Client: The target is a PAS domain-containing protein from Brevundimonas, possibly just one domain of it: MFHTETTRLIETWSALPGASRIPDRRDLDALSLGPLVTRLFLLDYRPQASRIRLAGDWIEALHGRPLSGHAWRDLWDHASLPLVESALAQCLQEIRPVILTGDCPRLPGGIEMPLVPLRGPSSRADRIVGLYRPRGFGQPVSRPPTRLSAHASLAVGEPPRARPQLIALQGRRVA

The starting design is a 76-residue minibinder: MSEKILELYIRFVENKNSKEAQREVIKEYLEYAEENGLDIDDVGKYFEDSGLLDSETEKEDLRVFLSSAKFVKELQ

Computed backbone of the complex, before any changes:
């Protein structure tokens, strides 16, 4: 279904101390993720206005430029923005991982992008960590950097308080 | 860019099988960068401009080192 690296991020997040609801960013040990760290990014979430706080060096090479401080929406084609923004909001509001799937011309076969929520420095739920996981094999093709497109969003798990027929194994959202 | 940064990179790579050892390297790197006013976002350019690393494996190891340091610093 999804790549093992996608599930690894989700499992790492799920194991964090989170008895109070949403894990604190300081509890995420980046070194435990090993080489995945080059394909991780961190967002400062604001509705419609999220900024990239940090992106791993593989991601910056993929996009051909530094990303820190830049608007998250600038990475995406315009048609994808409603789906992508809905995924971020769901991730934080429901305190659960969300997986975006989409395309990138430099990544034949498409891309998976799990997102997990974290509490920021002021204890607000305003950080999201994500991973670029190419679905295809091999290195990115040699082309100019282009924008991503998104075509599906899937929330993982079920919020404990939501019981629409006990669909607790898996949740989905499609824009 | 000093030989210290290269030493730390090499130690990070040599300790792929020990997260504790890699954590110590990252701690030392971040302390060195702060003490010397070094912008760690610029270190990748130093390696690229120097031509010191030319294999795909060495380049990937560098990305892991640099990205690890950035994330350790940011998540604190």
């Amino acid at each position: 279904m999804f790549h093992t690296e996608t599930t690894r991020l989700i499992e790492t997040w799920s194991a964090l101390p989170g008895a109070s609801r949403i894990p604190d960013r300081r509890d995420l040990d980046a070194l435990s993720l090993g080489p995945l760290v080059t394909r991780l990014f961190l967002l400062d979430y604001r509705p419609q206005a999220s900024r990239i706080r940090l992106a791993g060096d593989w991601i910056e090479a993929l996009h051909g430029r530094p990303l820190s401080g830049h608007a998250w929406r600038d990475l995406w084609d315009h048609a994808s923005l409603p789906l992508v923004e809905s995924a971020l909001a769901q991730c934080l509001q429901e305190i659960r991982p969300v997986i975006l799937t989409g395309d990138c011309p430099r990544l034949p076969g498409g891309i998976e992008m799990p997102l997990v929520p974290l509490r920021g420095p002021s204890s607000r739920a305003d950080r999201i960590v994500g991973l670029y996981r190419p679905r295809g094999f091999g290195q990115p093709v040699s082309r100019p950097p282009t924008r991503l497109s998104a075509h599906a969003s899937l929330a993982v798990g079920e919020p404990p308080r939501a019981r629409p027929q006990l669909i607790a194994l898996q949740g989905r959202r499609v824009a | 860019m000093s030989e210290k940064i290269l030493e730390l990179y090499i130690r990070f790579v040599e300790n792929k099988n020990s997260k504790e050892a890699q954590r110590e390297v990252i701690k030392e790197y971040l302390e060195y960068a702060e003490e010397n006013g070094l912008d760690i976002d610029d270190v990748g350019k130093y390696f690229e401009d120097s031509g010191l690393l030319d294999s795909e494996t060495e380049k990937e190891d560098l990305r892991v080192f640099l990205s690890s340091a950035k994330f350790v610093k940011e998540l604190q």

Where do they meet?

Consultant: The target offers a nonpolar patch, including L28, L31, V37, L40, F41, L42 and L54, bordered by charged residues such as R25, D29, R53, D57 and E60. The binder lays its fourth helix across it, while its first two helices reach the target's L31. Every structure and change in binding here is computed by a model, not measured.

Client: Taking the starting design as the incumbent, what does R63H+S68N do?

Consultant: It is predicted to impair binding. Both mutations are in the fourth helix. R63 rests against the target's T38 and D57, whereas histidine hydrogen-bonds to D57 and leaves T38. N68 presses on the target's L31 and V37, which serine only grazes. A polar amide may suit those greasy neighbours poorly, but the two effects cannot be separated.

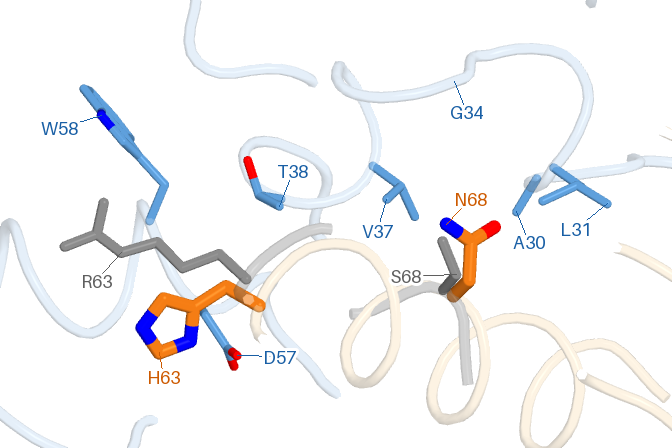
R63H+S68N near target residues L31, V37, T38 and D57, with old side chains gray, new ones orange and the target's residues blue. Dashes in these pictures mark polar contacts in a single prediction; the discussion ignores those that don't recur across predictions.

Client: How about R63Q+Q76L?

Consultant: That pair is predicted to be harmless, with no gain, so the incumbent stays. Glutamine at 63 keeps contact with the target's D57 and gives up T38. The binder's last residue, 76, hydrogen-bonds to the target's R25 through its backbone, which leucine can do as well as glutamine.

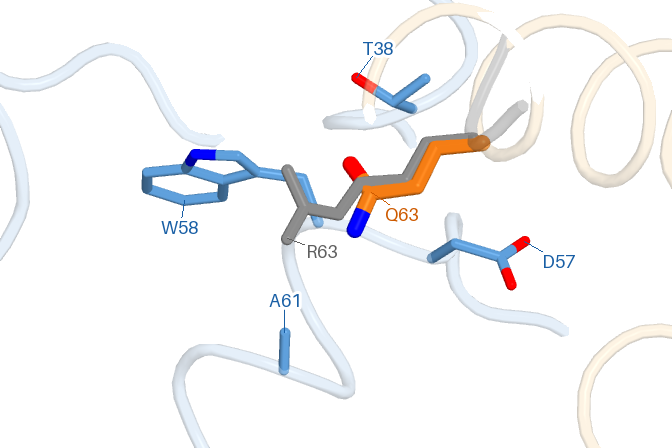
R63Q beside the target's T38, D57, W58 and A61.

Client: And V64I+F71W?

Consultant: Predicted affinity holds steady, and neither mutation is kept. Isoleucine meets the target's P35 and T38 just as valine does. F71, in the fourth helix, sits among the target's V37, L40, F41 and L54. Tryptophan keeps those, adds A30, L42 and V129, and hydrogen-bonds to the backbone of V37. There seems to be room for a bigger ring, though this mutant earns nothing from it.

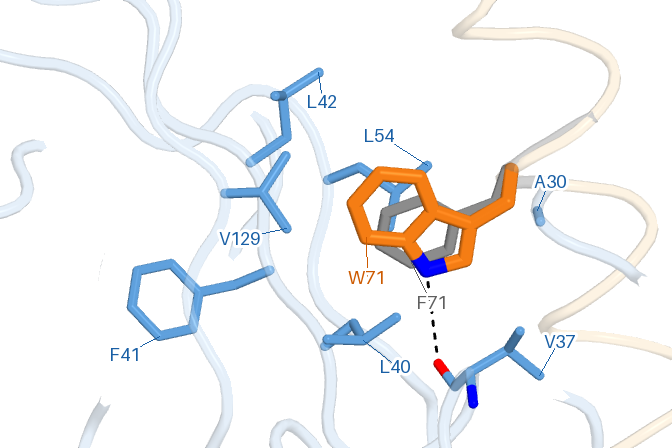
F71W among the target's A30, V37, L40, F41, L42, L54 and V129.

Client: What about K45A?

Consultant: Predicted binding is essentially unchanged. Position 45 is in the third helix, and neither lysine nor alanine has a lasting contact with the target. The binder's F71 slips off the target's V37, at no apparent cost.

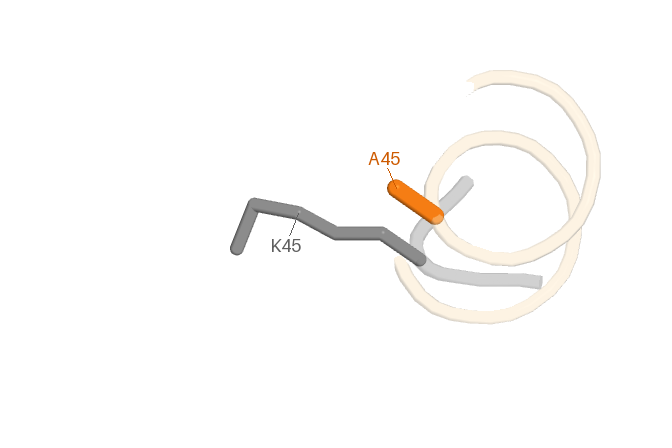
K45A, with no target residue near enough to draw.

Client: What happens with F12P?

Consultant: Predicted affinity falls. F12 reaches from the first helix to the target's L31, and proline loses that contact. Proline also lacks the backbone NH needed for helical hydrogen bonding, so a disturbed helix may matter as much as the missing ring, or more.

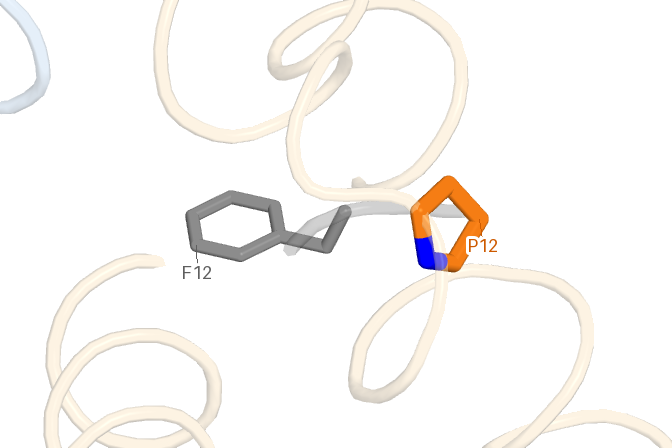
F12P, with the old binder laid onto the new pose and no target residue near enough to draw.

Client: How does F71Y fare?

Consultant: It is predicted to be very harmful. The ring stays against the target's L40, F41 and L54, trades V37 for A30, and forms hydrogen bonds to the backbone of L40 and F41. The binder's E74 also loses the target's L54. Since the larger tryptophan is tolerated, bulk alone is an unlikely cause. More probably, burying a hydroxyl here costs more than those bonds repay.

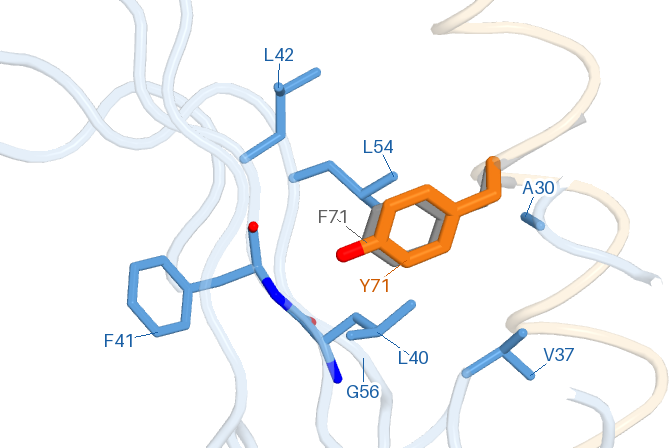
F71Y surrounded by the target's A30, V37, L40, F41 and L54.

Client: What does L75Y do?

Consultant: The prediction is neutral, so leucine stays. Near the end of the fourth helix, L75 touches the target's L28. Tyrosine instead lies against R25 and R26 and hydrogen-bonds to the backbone of R25. Other contacts shuffle, with the binder's Q76 losing its own bond to R25. This charged edge plausibly accommodates a hydroxyl more easily than the nonpolar patch does.

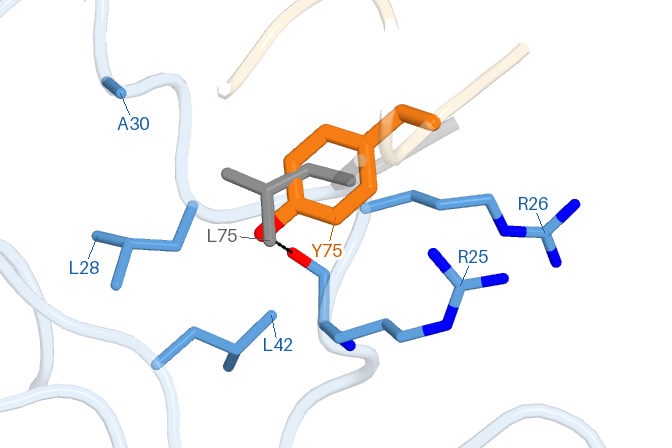
L75Y near the target's R25, R26 and L28.

Client: And F71Y+E74Y together?

Consultant: The combination is predicted to impair binding. Y71 touches only the target's A30 and L54, losing V37, L40 and F41. One turn along, E74 has a salt bridge to the target's R53 and rests on L42 and L54; tyrosine lies against R53 and L54 but cannot pair charges. The predicted loss is smaller than with F71Y alone, so it says little about whether that bridge is needed.

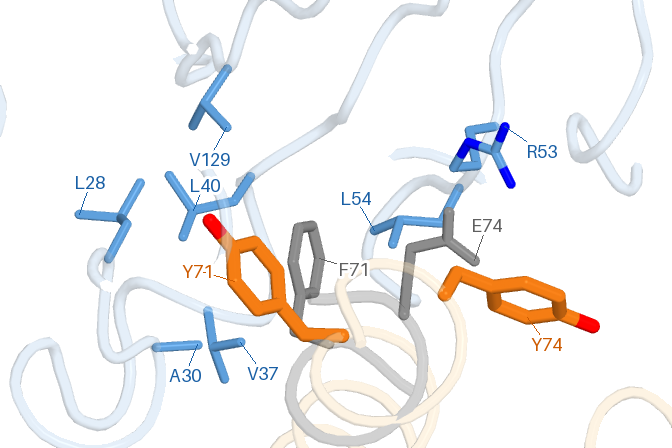
F71Y+E74Y with the target's A30, V37, L40, R53 and L54.

Client: What about E58T?

Consultant: Predicted affinity rises, and this mutant becomes the incumbent. Neither side chain at 58, in the fourth helix, holds a contact with the target, so there is no direct explanation. Elsewhere, the binder's S67 gains a hydrogen bond to the target's D57 and V72 meets L31, while K19 leaves the target's S32 and F71 leaves V37. The helix may be settling a little differently.

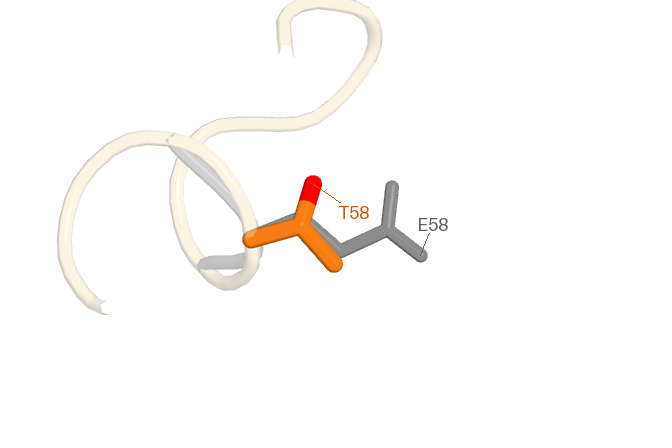
E58T, with no target residue within drawing range.

Client: With T58 in place, what does Q22S do?

Consultant: It is predicted to be harmless but no help. Glutamine and serine both only brush the target's L31 from the second helix. The binder's F12 loses its contact with L31 too, which suggests that this contact alone does not account for the proline result.

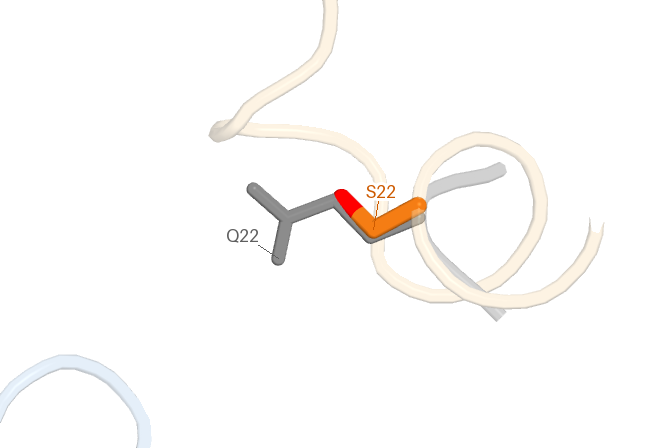
Q22S, shown without target residues because none is close enough.

Client: What does F71Y do in this background?

Consultant: Predicted affinity falls sharply. Tyrosine keeps the target's L40 and L54 but exchanges F41 for A30, and the binder's V72 comes away from L31. This time the hydroxyl finds no hydrogen bond to the target, which fits the idea of a polar tip being costly here.

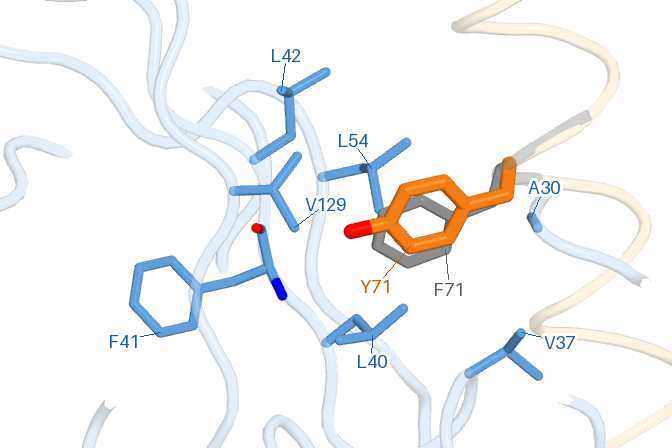
F71Y beside the target's A30, L40, F41 and L54.

Client: And R63A?

Consultant: There is no real change in predicted binding. Alanine scarcely reaches the target's T38 and D57, both of which arginine leans on. As this mutation stands alone, it suggests that the long, positive side chain contributes little, despite having an acid next to it.

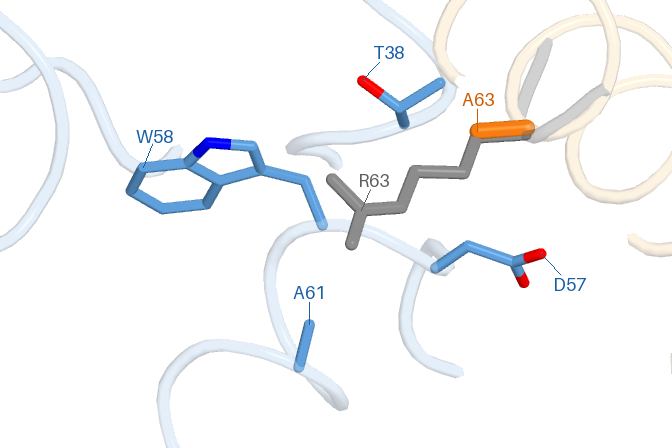
R63A facing the target's T38 and D57.

Client: What about reversing a charge with R23E?

Consultant: Predicted affinity stays level, and the incumbent keeps R23. From the second helix, arginine forms a salt bridge with the target's D29 and touches L31. Glutamate keeps L31 but puts a like charge near D29. The binder's K19 now bridges to D29 and touches S32, which may compensate.

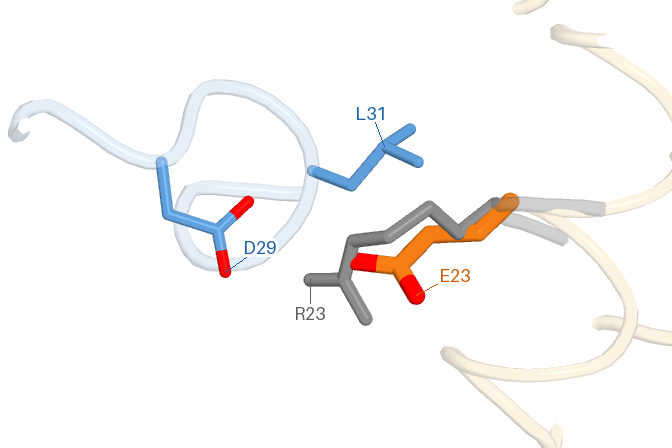
R23E next to the target's D29 and L31.

Client: How does K19V+V64T turn out?

Consultant: It is predicted to improve binding and becomes the incumbent, retaining T58. In the second helix, K19 only skims the target's L31 and G34, while valine settles against L31, a natural nonpolar pairing. Threonine at 64 keeps the target's P35 and releases T38. The binder's E56, E60 and F71 also pick up the target's Q139, P35 and V37, respectively. Neither mutation can be credited separately.

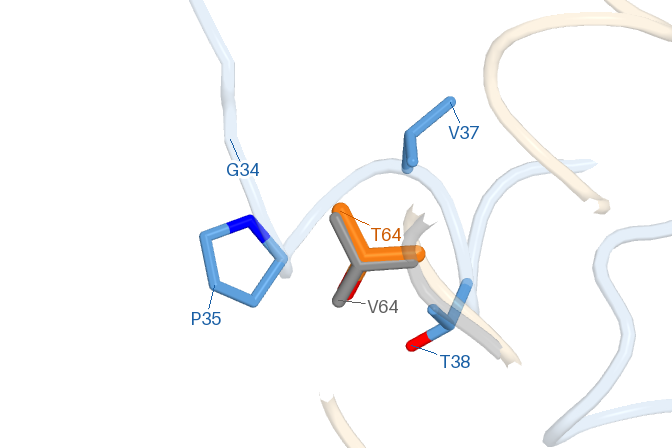
V64T near the target's G34, P35, V37 and T38.

Client: From there, what about V19A+K70Y?

Consultant: That is predicted to be severely harmful. Alanine still touches the target's L31. K70, in the fourth helix, forms salt bridges with the target's D57 and E60, and tyrosine gives up both to lie against L54. The binder's E56 and E60 lose their new contacts as well. Leaving two acids without their positive partner is a likely cause, although the smaller residue at 19 may contribute.

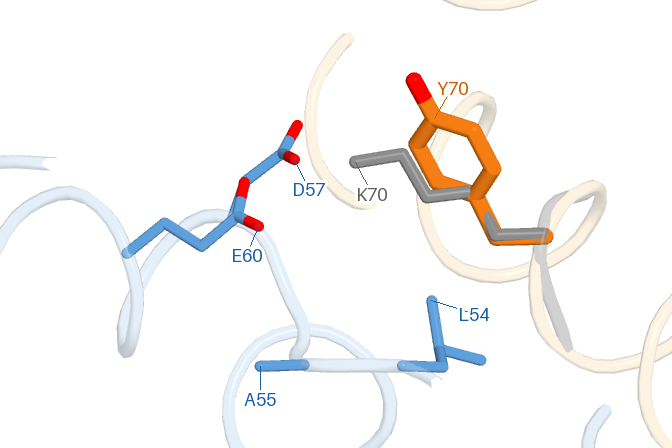
K70Y with the target's L54, A55, D57 and E60.

Client: And R23N+F71M?

Consultant: Predicted affinity drops steeply. Asparagine replaces the salt bridge to the target's D29 with a hydrogen bond and keeps L31. Methionine retains the target's A30, L40 and L54 but loses V37 and F41. A flexible chain may fill this spot less well than a flat ring. The tolerance for R23E points toward position 71, but K19 is no longer there to cover D29, so the cause remains uncertain.

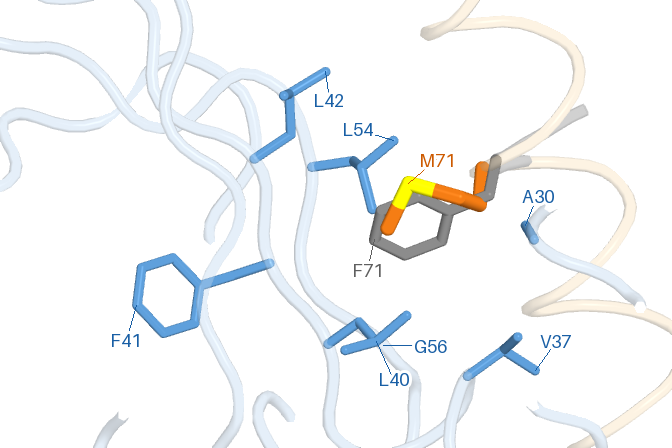
F71M among the target's A30, V37, L40, F41 and L54.

Client: What does I10K+R63W do?

Consultant: It leaves predicted binding about where it is. Position 10, in the first helix, has no stable contact with the target as either residue. Tryptophan at 63 keeps the target's T38 and D57 and extends to W58 and A61, while the binder's E56 lets go of Q139.

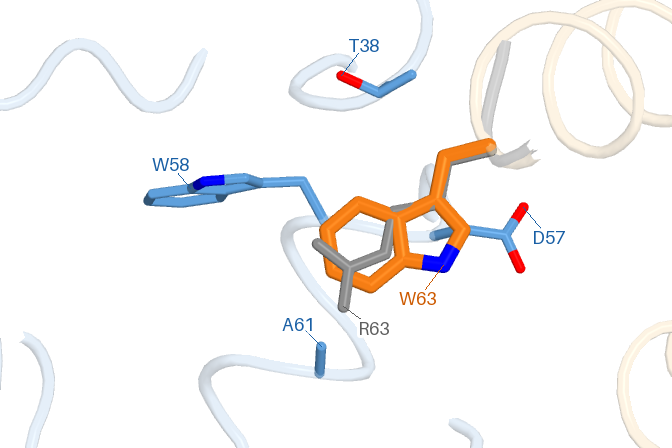
R63W against the target's T38, D57, W58 and A61.

Client: And R63W by itself?

Consultant: That too is predicted to be neutral, and the incumbent stands. The same contacts come and go, so I10K does not appear to be masking a benefit. With alanine and tryptophan both tolerated, covering more of the target from this position seems to buy little.

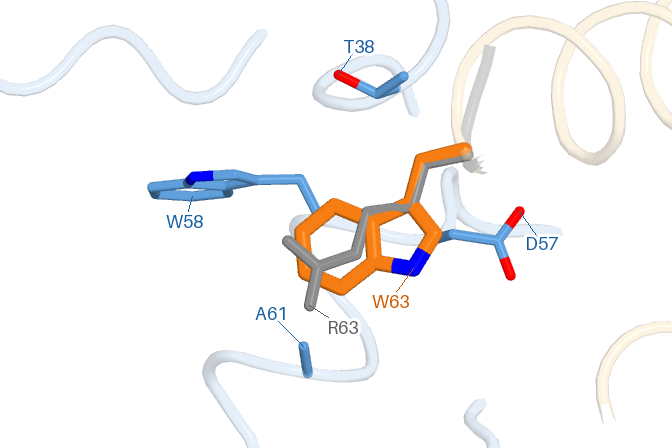
R63W as a single mutation, with the target's T38, D57, W58 and A61.

Client: Which design comes out best overall?

Consultant: The one carrying K19V+E58T+V64T, which has a confidently modelled interface and is predicted to bind better than the start: MSEKILELYIRFVENKNSVEAQREVIKEYLEYAEENGLDIDDVGKYFEDSGLLDSETTKEDLRTFLSSAKFVKELQ

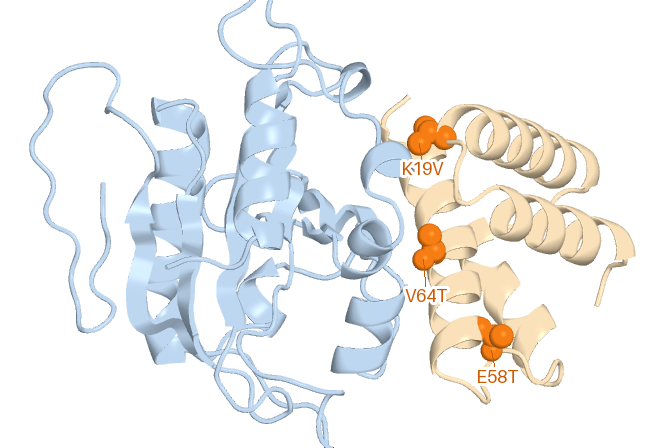
The final complex, with the target pale blue, the binder pale orange and side chains that differ from the start as orange spheres.

Client: So what does this target want from a binder?

Consultant: The predictions favor a helix that sets an aromatic ring without a hydroxyl, at binder position 71, against the target's V37, L40, F41 and L54. Phenylalanine serves, and tryptophan is tolerated alongside V64I. Next to it they favor keeping a positive residue at 70 for the target's D57 and E60, though that evidence comes from a double mutant. The best design also has a small polar S67 bonding to the target's D57, an acidic E74 paired with R53, and nonpolar F12, V19 and V72 around L31, although their separate contributions are unsettled.

Threonine at 58 is favored despite making no steady contact, and V19 and T64 are favored as a pair. Binder positions 22, 45, 63 and 75 accept substitutions with little predicted effect. The predictions argue against tyrosine at 71, proline at 12, and the pairs R63H+S68N, V19A+K70Y and R23N+F71M. Extra contacts or hydrogen bonds are not enough to raise predicted affinity; the side chain's chemistry has to suit the patch it meets.